Side-chain substitutions in a minibinder against a fungal CBM20 domain

The target was the CBM20 domain of AA13 family lytic polysaccharide monooxygenase A from Pyricularia oryzae. All structures were computed, and every outcome came from comparing the scores of predicted interfaces, not from measurement.

Target sequence: ATPAASVAVTFRSKTTTSVGQTVKIAGSIAQLGGWDASKAPALSASQYTSSNPLWTTTISLPAGATFEYKFIRVESSGAVTYESGANRVYTVPRDCAGTATVDTAWK

Starting design: SAEEDDEILQERLIQMHAAAEEAKQAGSPHFARHMRIFRHYLRRFRRARRNGDDDELGRLVTEMTAEQAEALSQ

A model of the two together, with the target as the first chain:
């Protein structure tokens, strides 16, 4: 089978938040805003609970692309807080599955 | 109980806020309405918590449940 040109990548971040905070994903590629927090995709809290504080987004990304990213929390003030530590690194699979999932927790 | 209502309201407000933000980034013409509804419930939630108004917390759970049911029927 011919590998898909794009892969629907689902990013899952377990991040406990307070009302007024949202989560986005920022990264080095244009689809993640090129490190511009204002352009970073917002994550969905549709499955968020206190016991499972799940934030998710699905983004179509080029197969084989390697990029750096971090989750960010937008505070109620509008200030942006990045995850601590080194940037995360991901390479989009070059297989026929067409989808991929990245499971993380805020560090 | 009031503790259960508080937890449910926090979860739903977090969900509602994120949905409004997603609508804004998608360019939805309904984003402003979503944000107004979120702010309405947030203000009432904070007031109820501040005042120890357990009956209001229960009303908020009921109203927000009905709001979600109406949205799904659309």
């Amino acid at each position: 089978a011919t590998p898909a040109a794009s892969v629907a990548v689902t990013f899952r971040s377990k991040t406990t938040t307070s009302v007024g905070q949202t989560v986005k994903i920022a990264g080095s590629i244009a689809q993640l805003g090129g490190w511009d927090a204002s352009k970073a995709p917002a994550l969905s809290a549709s499955q968020y609970t206190s016991s499972n504080p799940l934030w998710t987004t699905t983004i179509s990304l080029p197969a084989g692309a390697t990029f750096e990213y971090k989750f960010i929390r937008v505070e109620s003030s509008g200030a942006v807080t990045y995850e601590s530590g080194a940037n995360r690194v991901y390479t989009v699979p070059r297989d026929c599955a067409g989808t991929a999932t990245v499971d993380t927790a805020w560090k | 109980s009031a503790e259960e209502d508080d937890e449910i309201l926090q979860e739903r407000l977090i969900q509602m806020h994120a949905a409004a933000e997603e609508a804004k980034q998608a360019g939805s013409p309904h984003f402003a309405r979503h944000m107004r509804i979120f702010r309405h419930y947030l203000r009432r939630f904070r007031r109820a918590r501040r005042n120890g108004d357990d009956d209001e917390l229960g009303r908020l759970v009921t109203e927000m449940t009905a709001e979600q049911a109406e949205a799904l029927s659309q």

The 74-residue binder laid its first helix across a surface made mostly of target loops. At one end, binder E7 and E11 hydrogen-bonded to target S50. In the middle, binder I14 rested against target S18, V19, Y48 and W55, binder H17 against target G20 and T22, and binder A18 against target A45 and W55, while binder Q15 bonded to the backbone of target Y48. Farther along, binder E22 met target S44, and binder Q25 bonded to the backbone of target A40 and A42. Target V19 was ringed by binder Q10 and L13, together with F38 and L42 from the second helix.

Each variant was built on and compared with the template, the best design so far, which at first was the starting design. Substitutions always refer to binder residues.

1. E11->S with I14->F ranked far lower, and no reliable binding pose emerged. Serine may have been too short to keep the bonds to target S50, and phenylalanine too bulky for the space among target V19, Y48 and W55. The two effects could not be separated.

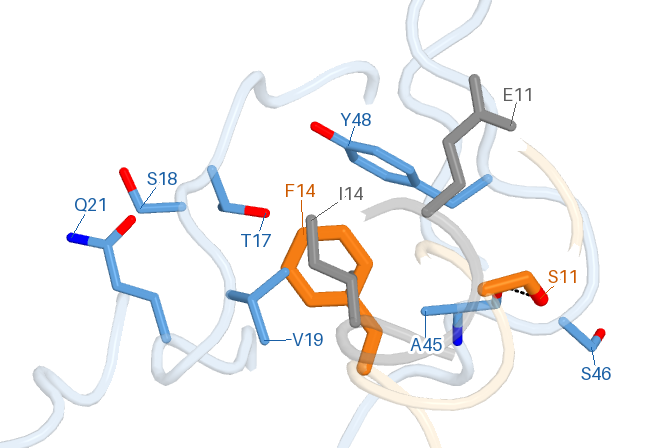
I14->F and E11->S near target S18, V19 and Y48, with old side chains in gray, new ones in orange and target residues in blue. Here and below, any dashes link polar atoms that lie close in one sampled model; the text follows the consensus of the predictions, so the two can differ.

2. H17->Q with A18->H was predicted to destabilize the complex greatly. The binder could not be placed with confidence. A histidine ring plausibly crowded target A45 and W55, where alanine had needed little room, though removing the ring beside target G20 and T22 may also have mattered.

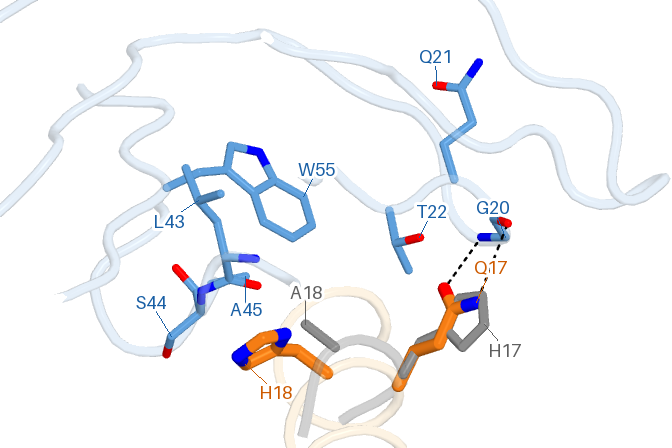
A18->H and H17->Q near target G20, T22, A45 and W55.

3. E22->H with Q25->D was probably inferior by the score. Histidine only grazed target A42 and S44, and aspartate kept a backbone bond to target A42 but not A40. Shorter than glutamine and lacking its hydrogen-bond donor, aspartate may have suited this loop less well. Binder L42 also lost target V19.

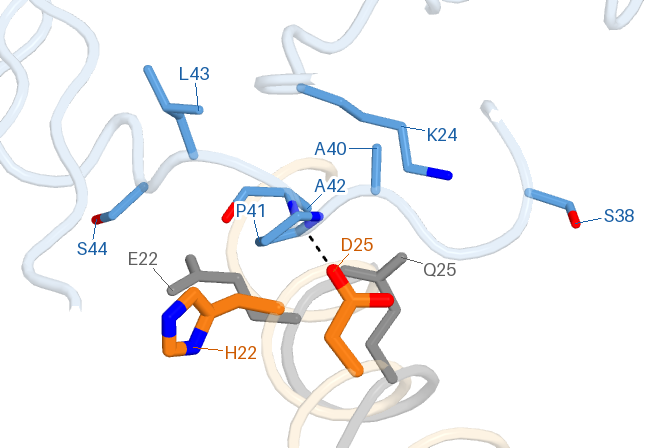
Q25->D and E22->H beside target A40, A42 and S44.

4. Q15->W with L42->M left the ranking about the same. Tryptophan traded the backbone bond to target Y48 for packing against target A45 and S46, while methionine still met target V19. Binder A18 and Q25 lost some contacts, which may have offset the added surface.

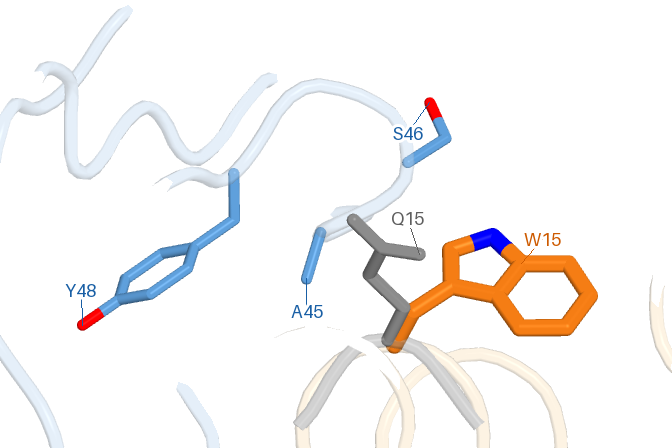
Q15->W beside target A45, S46 and Y48.

5. E11->R with A18->S made no appreciable difference to predicted binding. Arginine gave up the bonds to target S50 and lay along target Y48 and T49. Serine retained alanine's packing, reached target S44 and bonded to the backbone of target A45, suggesting that a small polar group could fit here.

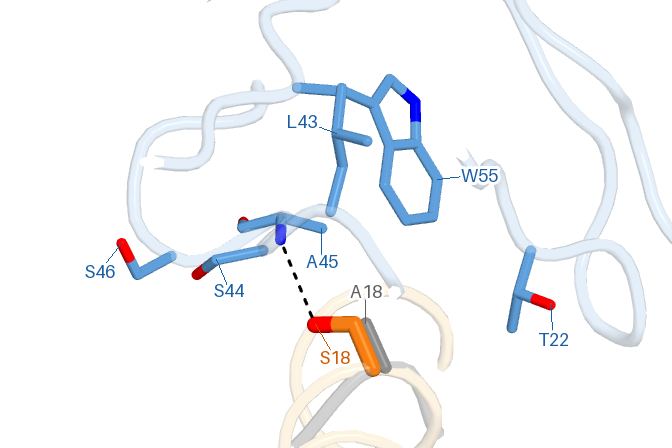
A18->S among target S44, A45 and W55.

6. E11->R with R46->Q scored on a par with the template. The new arginine touched target T49 without bonding to S50, and position 46 lost only a marginal contact with target V19. Binder Q15 gained backbone bonds to target A45 and S46, a possible compensation.

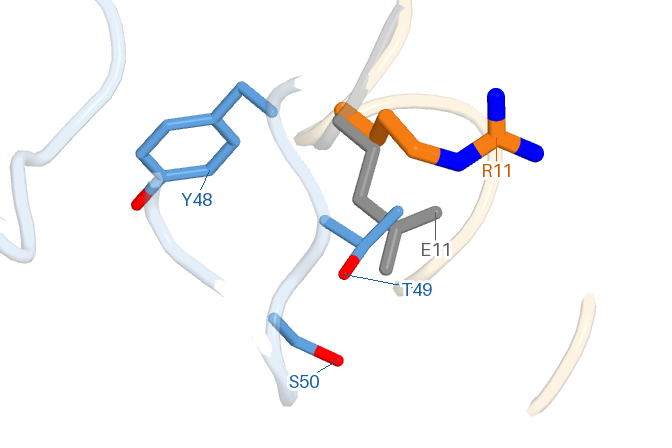
E11->R near target Y48, T49 and S50.

7. With E11->R and E22->N, the predicted stability of the complex hardly changed. Arginine again lay along target Y48 and T49, while asparagine exchanged contact with target S44 for a backbone bond to target L43. Binder Q25 lost its bond to target A40, so gains and losses may have balanced.

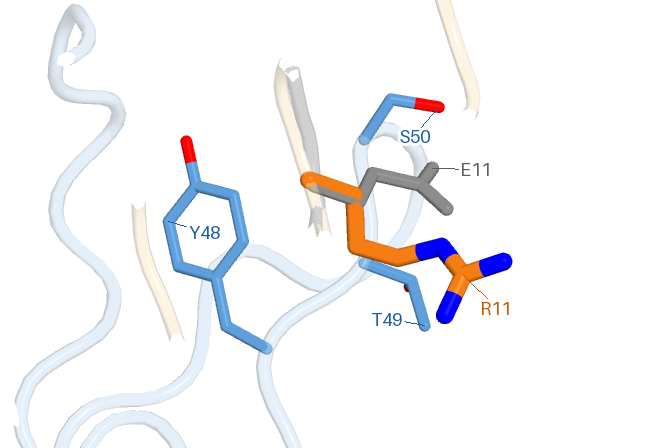
E11->R alongside the target loop from Y48 to S50.

8. A18->S with Q25->A ranked level with the template. Serine again bonded to the backbone of target A45, whereas alanine at 25 made no lasting contact. Either the glutamine's bonds contributed little, or the serine and a new bond from binder E22 to target S44 made up for them.

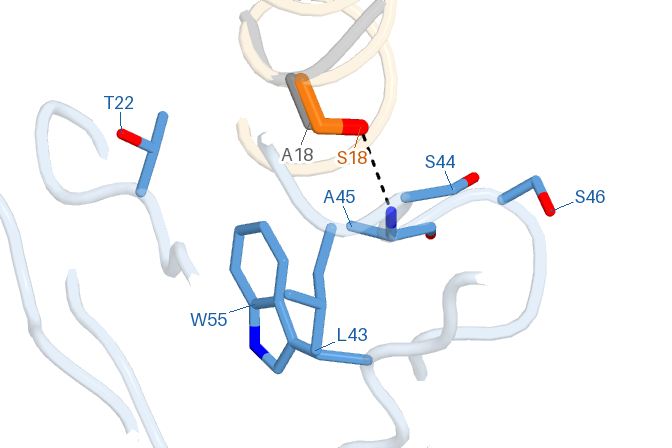
A18->S with target S44, A45, S46 and W55.

9. E11->Y with A18->L was predicted to weaken binding severely, leaving no dependable pose. Because position 11 had already accepted a large arginine, the likelier cause was leucine crowding target A45 and W55, although tyrosine could not be ruled out.

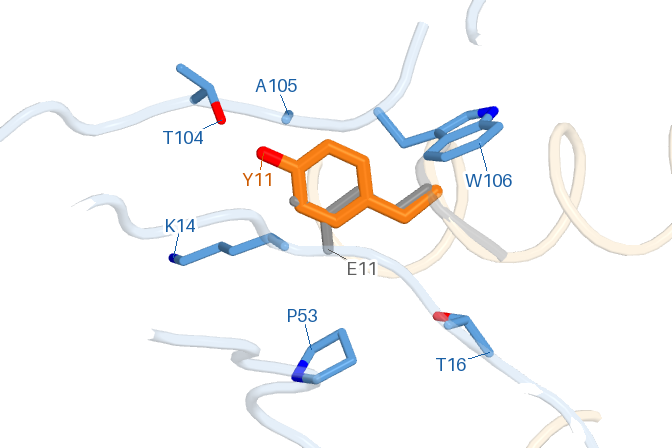
E11->Y, with the template overlaid on the variant's pose, near target K14, T16, P53 and W106.

10. E21->M with L42->Y ranked higher and became the template. Glutamate had only brushed target A42, whereas methionine packed against target T22, whose methyl group may favor an uncharged neighbor. Tyrosine kept the contact with target V19. Binder Q10, H17 and A18 each lost some packing, so the contacts explained the gain only partly, and neither substitution could be credited alone.

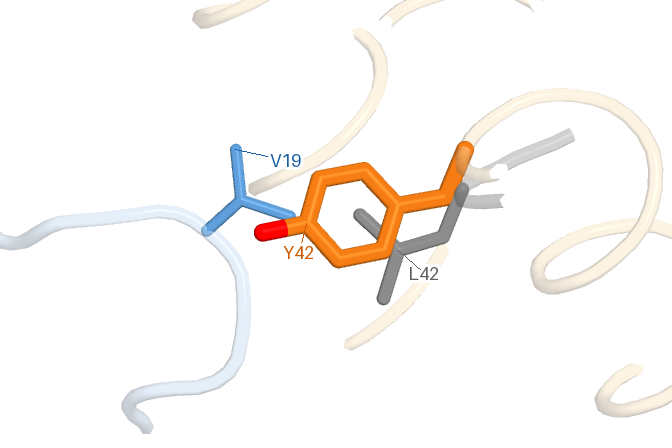
L42->Y next to target V19.

11. R12->K with E22->Q was slightly superior by the score, and both were carried forward. Position 12 had no stable contact before or after. Where glutamate had met only target S44, glutamine packed along target A42, L43 and S44 and bonded to the A42 backbone. Its amide can donate a hydrogen bond to a backbone carbonyl, which a carboxylate cannot, and this may explain the small gain.

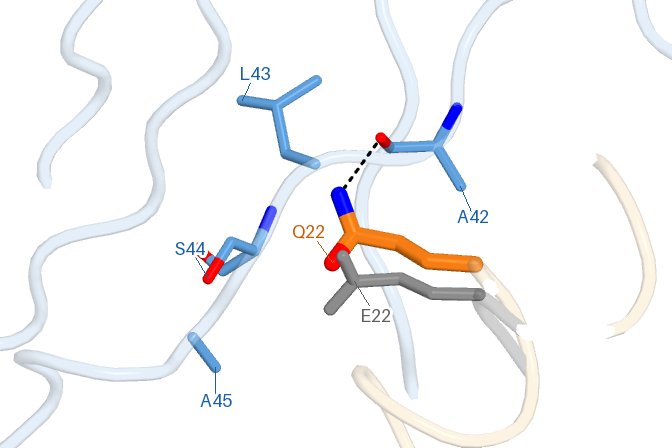
E22->Q beside target A42, L43 and S44.

12. F45->Y with A69->E left predicted binding essentially unchanged, and the template stayed. These positions, on the second and third helices, had no persistent contact with the target in either design.

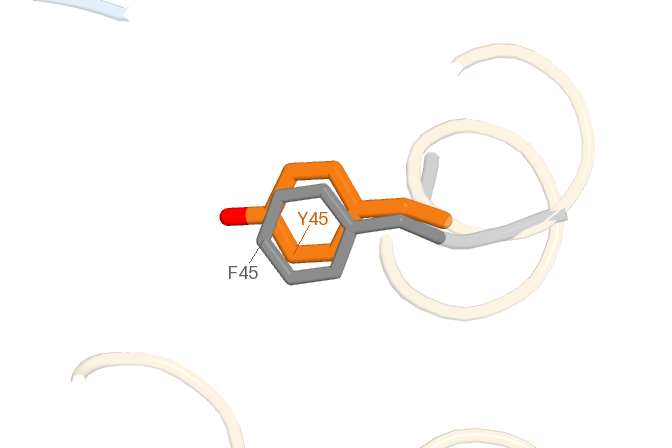
F45->Y, with no target residue near enough to be drawn.

13. E11->Q with Q22->E ranked about the same and was not adopted. Glutamine at 11 preserved the bonds to target S50, suggesting that they needed no negative charge. Glutamate at 22 fell back to touching only target S44, and the lack of a clear penalty implied that the amide's advantage there was modest at most.

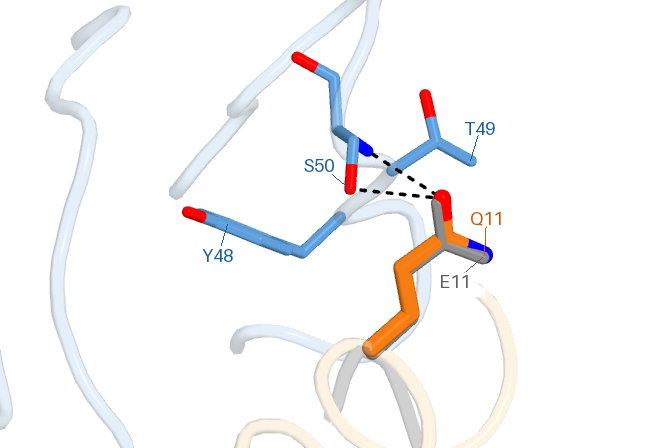
E11->Q near target T49 and S50.

14. H34->Y with Y42->L was predicted to stabilize the complex, and this variant became the template. Neither residue at 34 steadily touched the target, the restored leucine only skimmed target V19, and binder M21 lost target T22. The contacts therefore did not explain the gain. Tyrosine at 34 might have helped the binder's helices settle, but it was never tested alone.

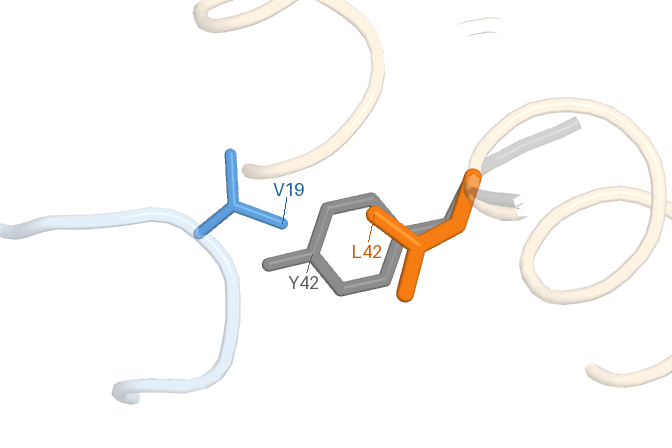
Y42->L next to target V19.

15. E11->R with H30->K was inferior by the score. Arginine once more replaced the bonds to target S50 with packing along target Y48 and T49, and binder Q25 lost its bond to target A40. Position 30 stayed off the interface. Since arginine had been tolerated earlier, the decline could have reflected the changed template or an indirect effect of lysine.

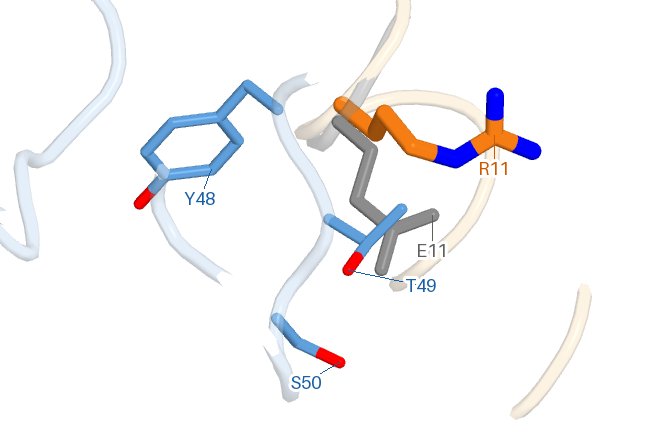
E11->R beside target Y48, T49 and S50.

16. Q10->Y with Q22->Y was predicted to weaken binding. At 10, where the template's glutamine again met target V19, tyrosine added packing against target S18 and a bond to the V19 backbone. At 22, tyrosine kept the packing but lost the bond to target A42. That bond had gone without clear cost in variant 13, so the contacts gave no full explanation, though either ring may have fitted awkwardly.

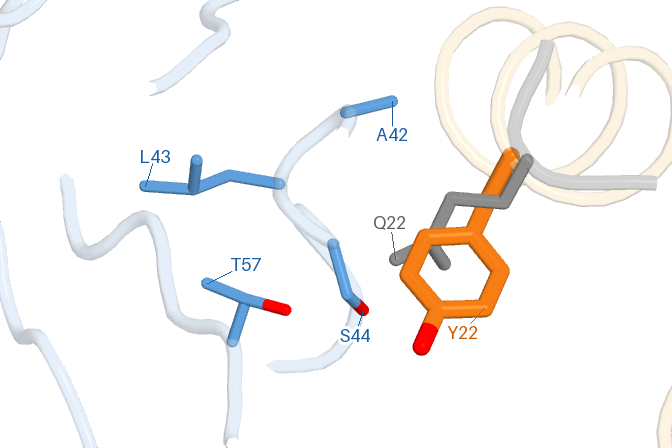
Q22->Y beside target A42, L43 and S44.

17. E11->R with A18->D ranked far lower, with no trustworthy pose. Arginine had never had so large an effect with other partners, which pointed to aspartate. It would probably have buried a charge against target A45 and W55, in a space where only alanine and serine had fitted.

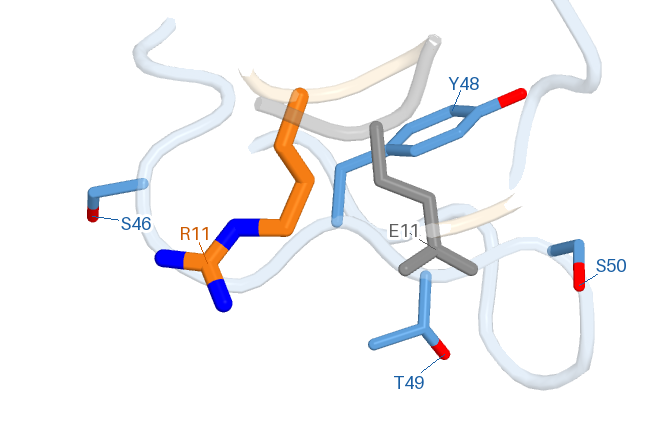
E11->R with target S46, Y48, T49 and S50.

18. Q10->I with Q15->L was comparable to the template by the score and was not kept. Isoleucine maintained the contact with target V19. Leucine still touched target S46 but lost target A45 and the backbone bond to target Y48, suggesting, as variant 4 had, that this bond was dispensable.

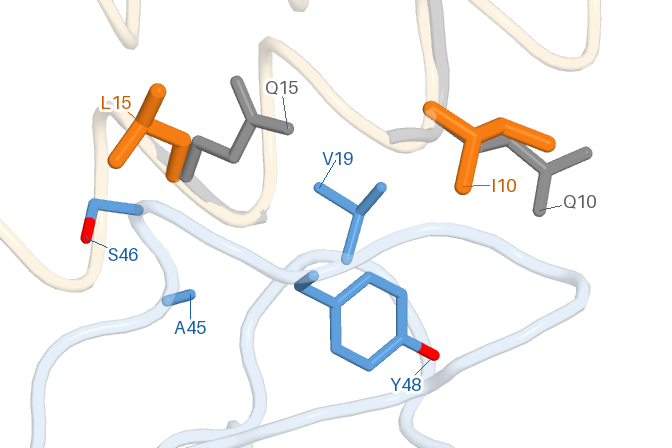
Q15->L and Q10->I near target V19, A45, S46 and Y48.

The best design overall was variant 14, which ranked far higher than the start and had a confidently predicted interface. It carried R12->K, E21->M, E22->Q and H34->Y, with position 42 back at its original leucine.

Final design: SAEEDDEILQEKLIQMHAAAMQAKQAGSPHFARYMRIFRHYLRRFRRARRNGDDDELGRLVTEMTAEQAEALSQ

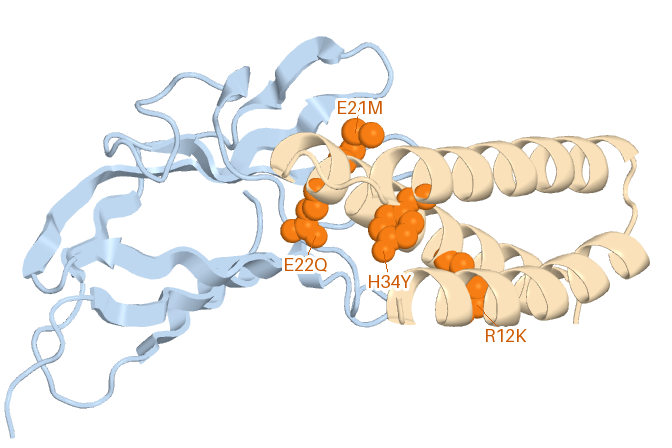
The whole final complex, with the target in pale blue, the binder in pale orange and the side chains that differ from the start as orange spheres.

For this target, the predictions favored a helix with a compact nonpolar center and hydrogen-bonding side chains toward its ends. In the center, binder I14 lay among target V19, Y48 and W55, binder H17 covered target G20 and T22, and binder L13 and F38 helped enclose target V19. Binder position 18 appeared to need alanine or serine. Every variant with histidine, leucine or aspartate there ranked far lower, as did the one with phenylalanine at 14, although each carried a second substitution.

At the ends, the predictions favored binder E7 and either glutamate or glutamine at 11 facing target S50, and glutamines at 22 and 25 along the target backbone from A40 to S44, though alanine at 25 was tolerated alongside serine at 18. Binder positions 10 and 15 accepted some nonpolar replacements, and binder M21 and Y34 accompanied gains without an established role. The predictions gave no reason to choose arginine at 11 and leaned against rings at 22, while their strongest warning was against bulk or charge facing target A45 and W55.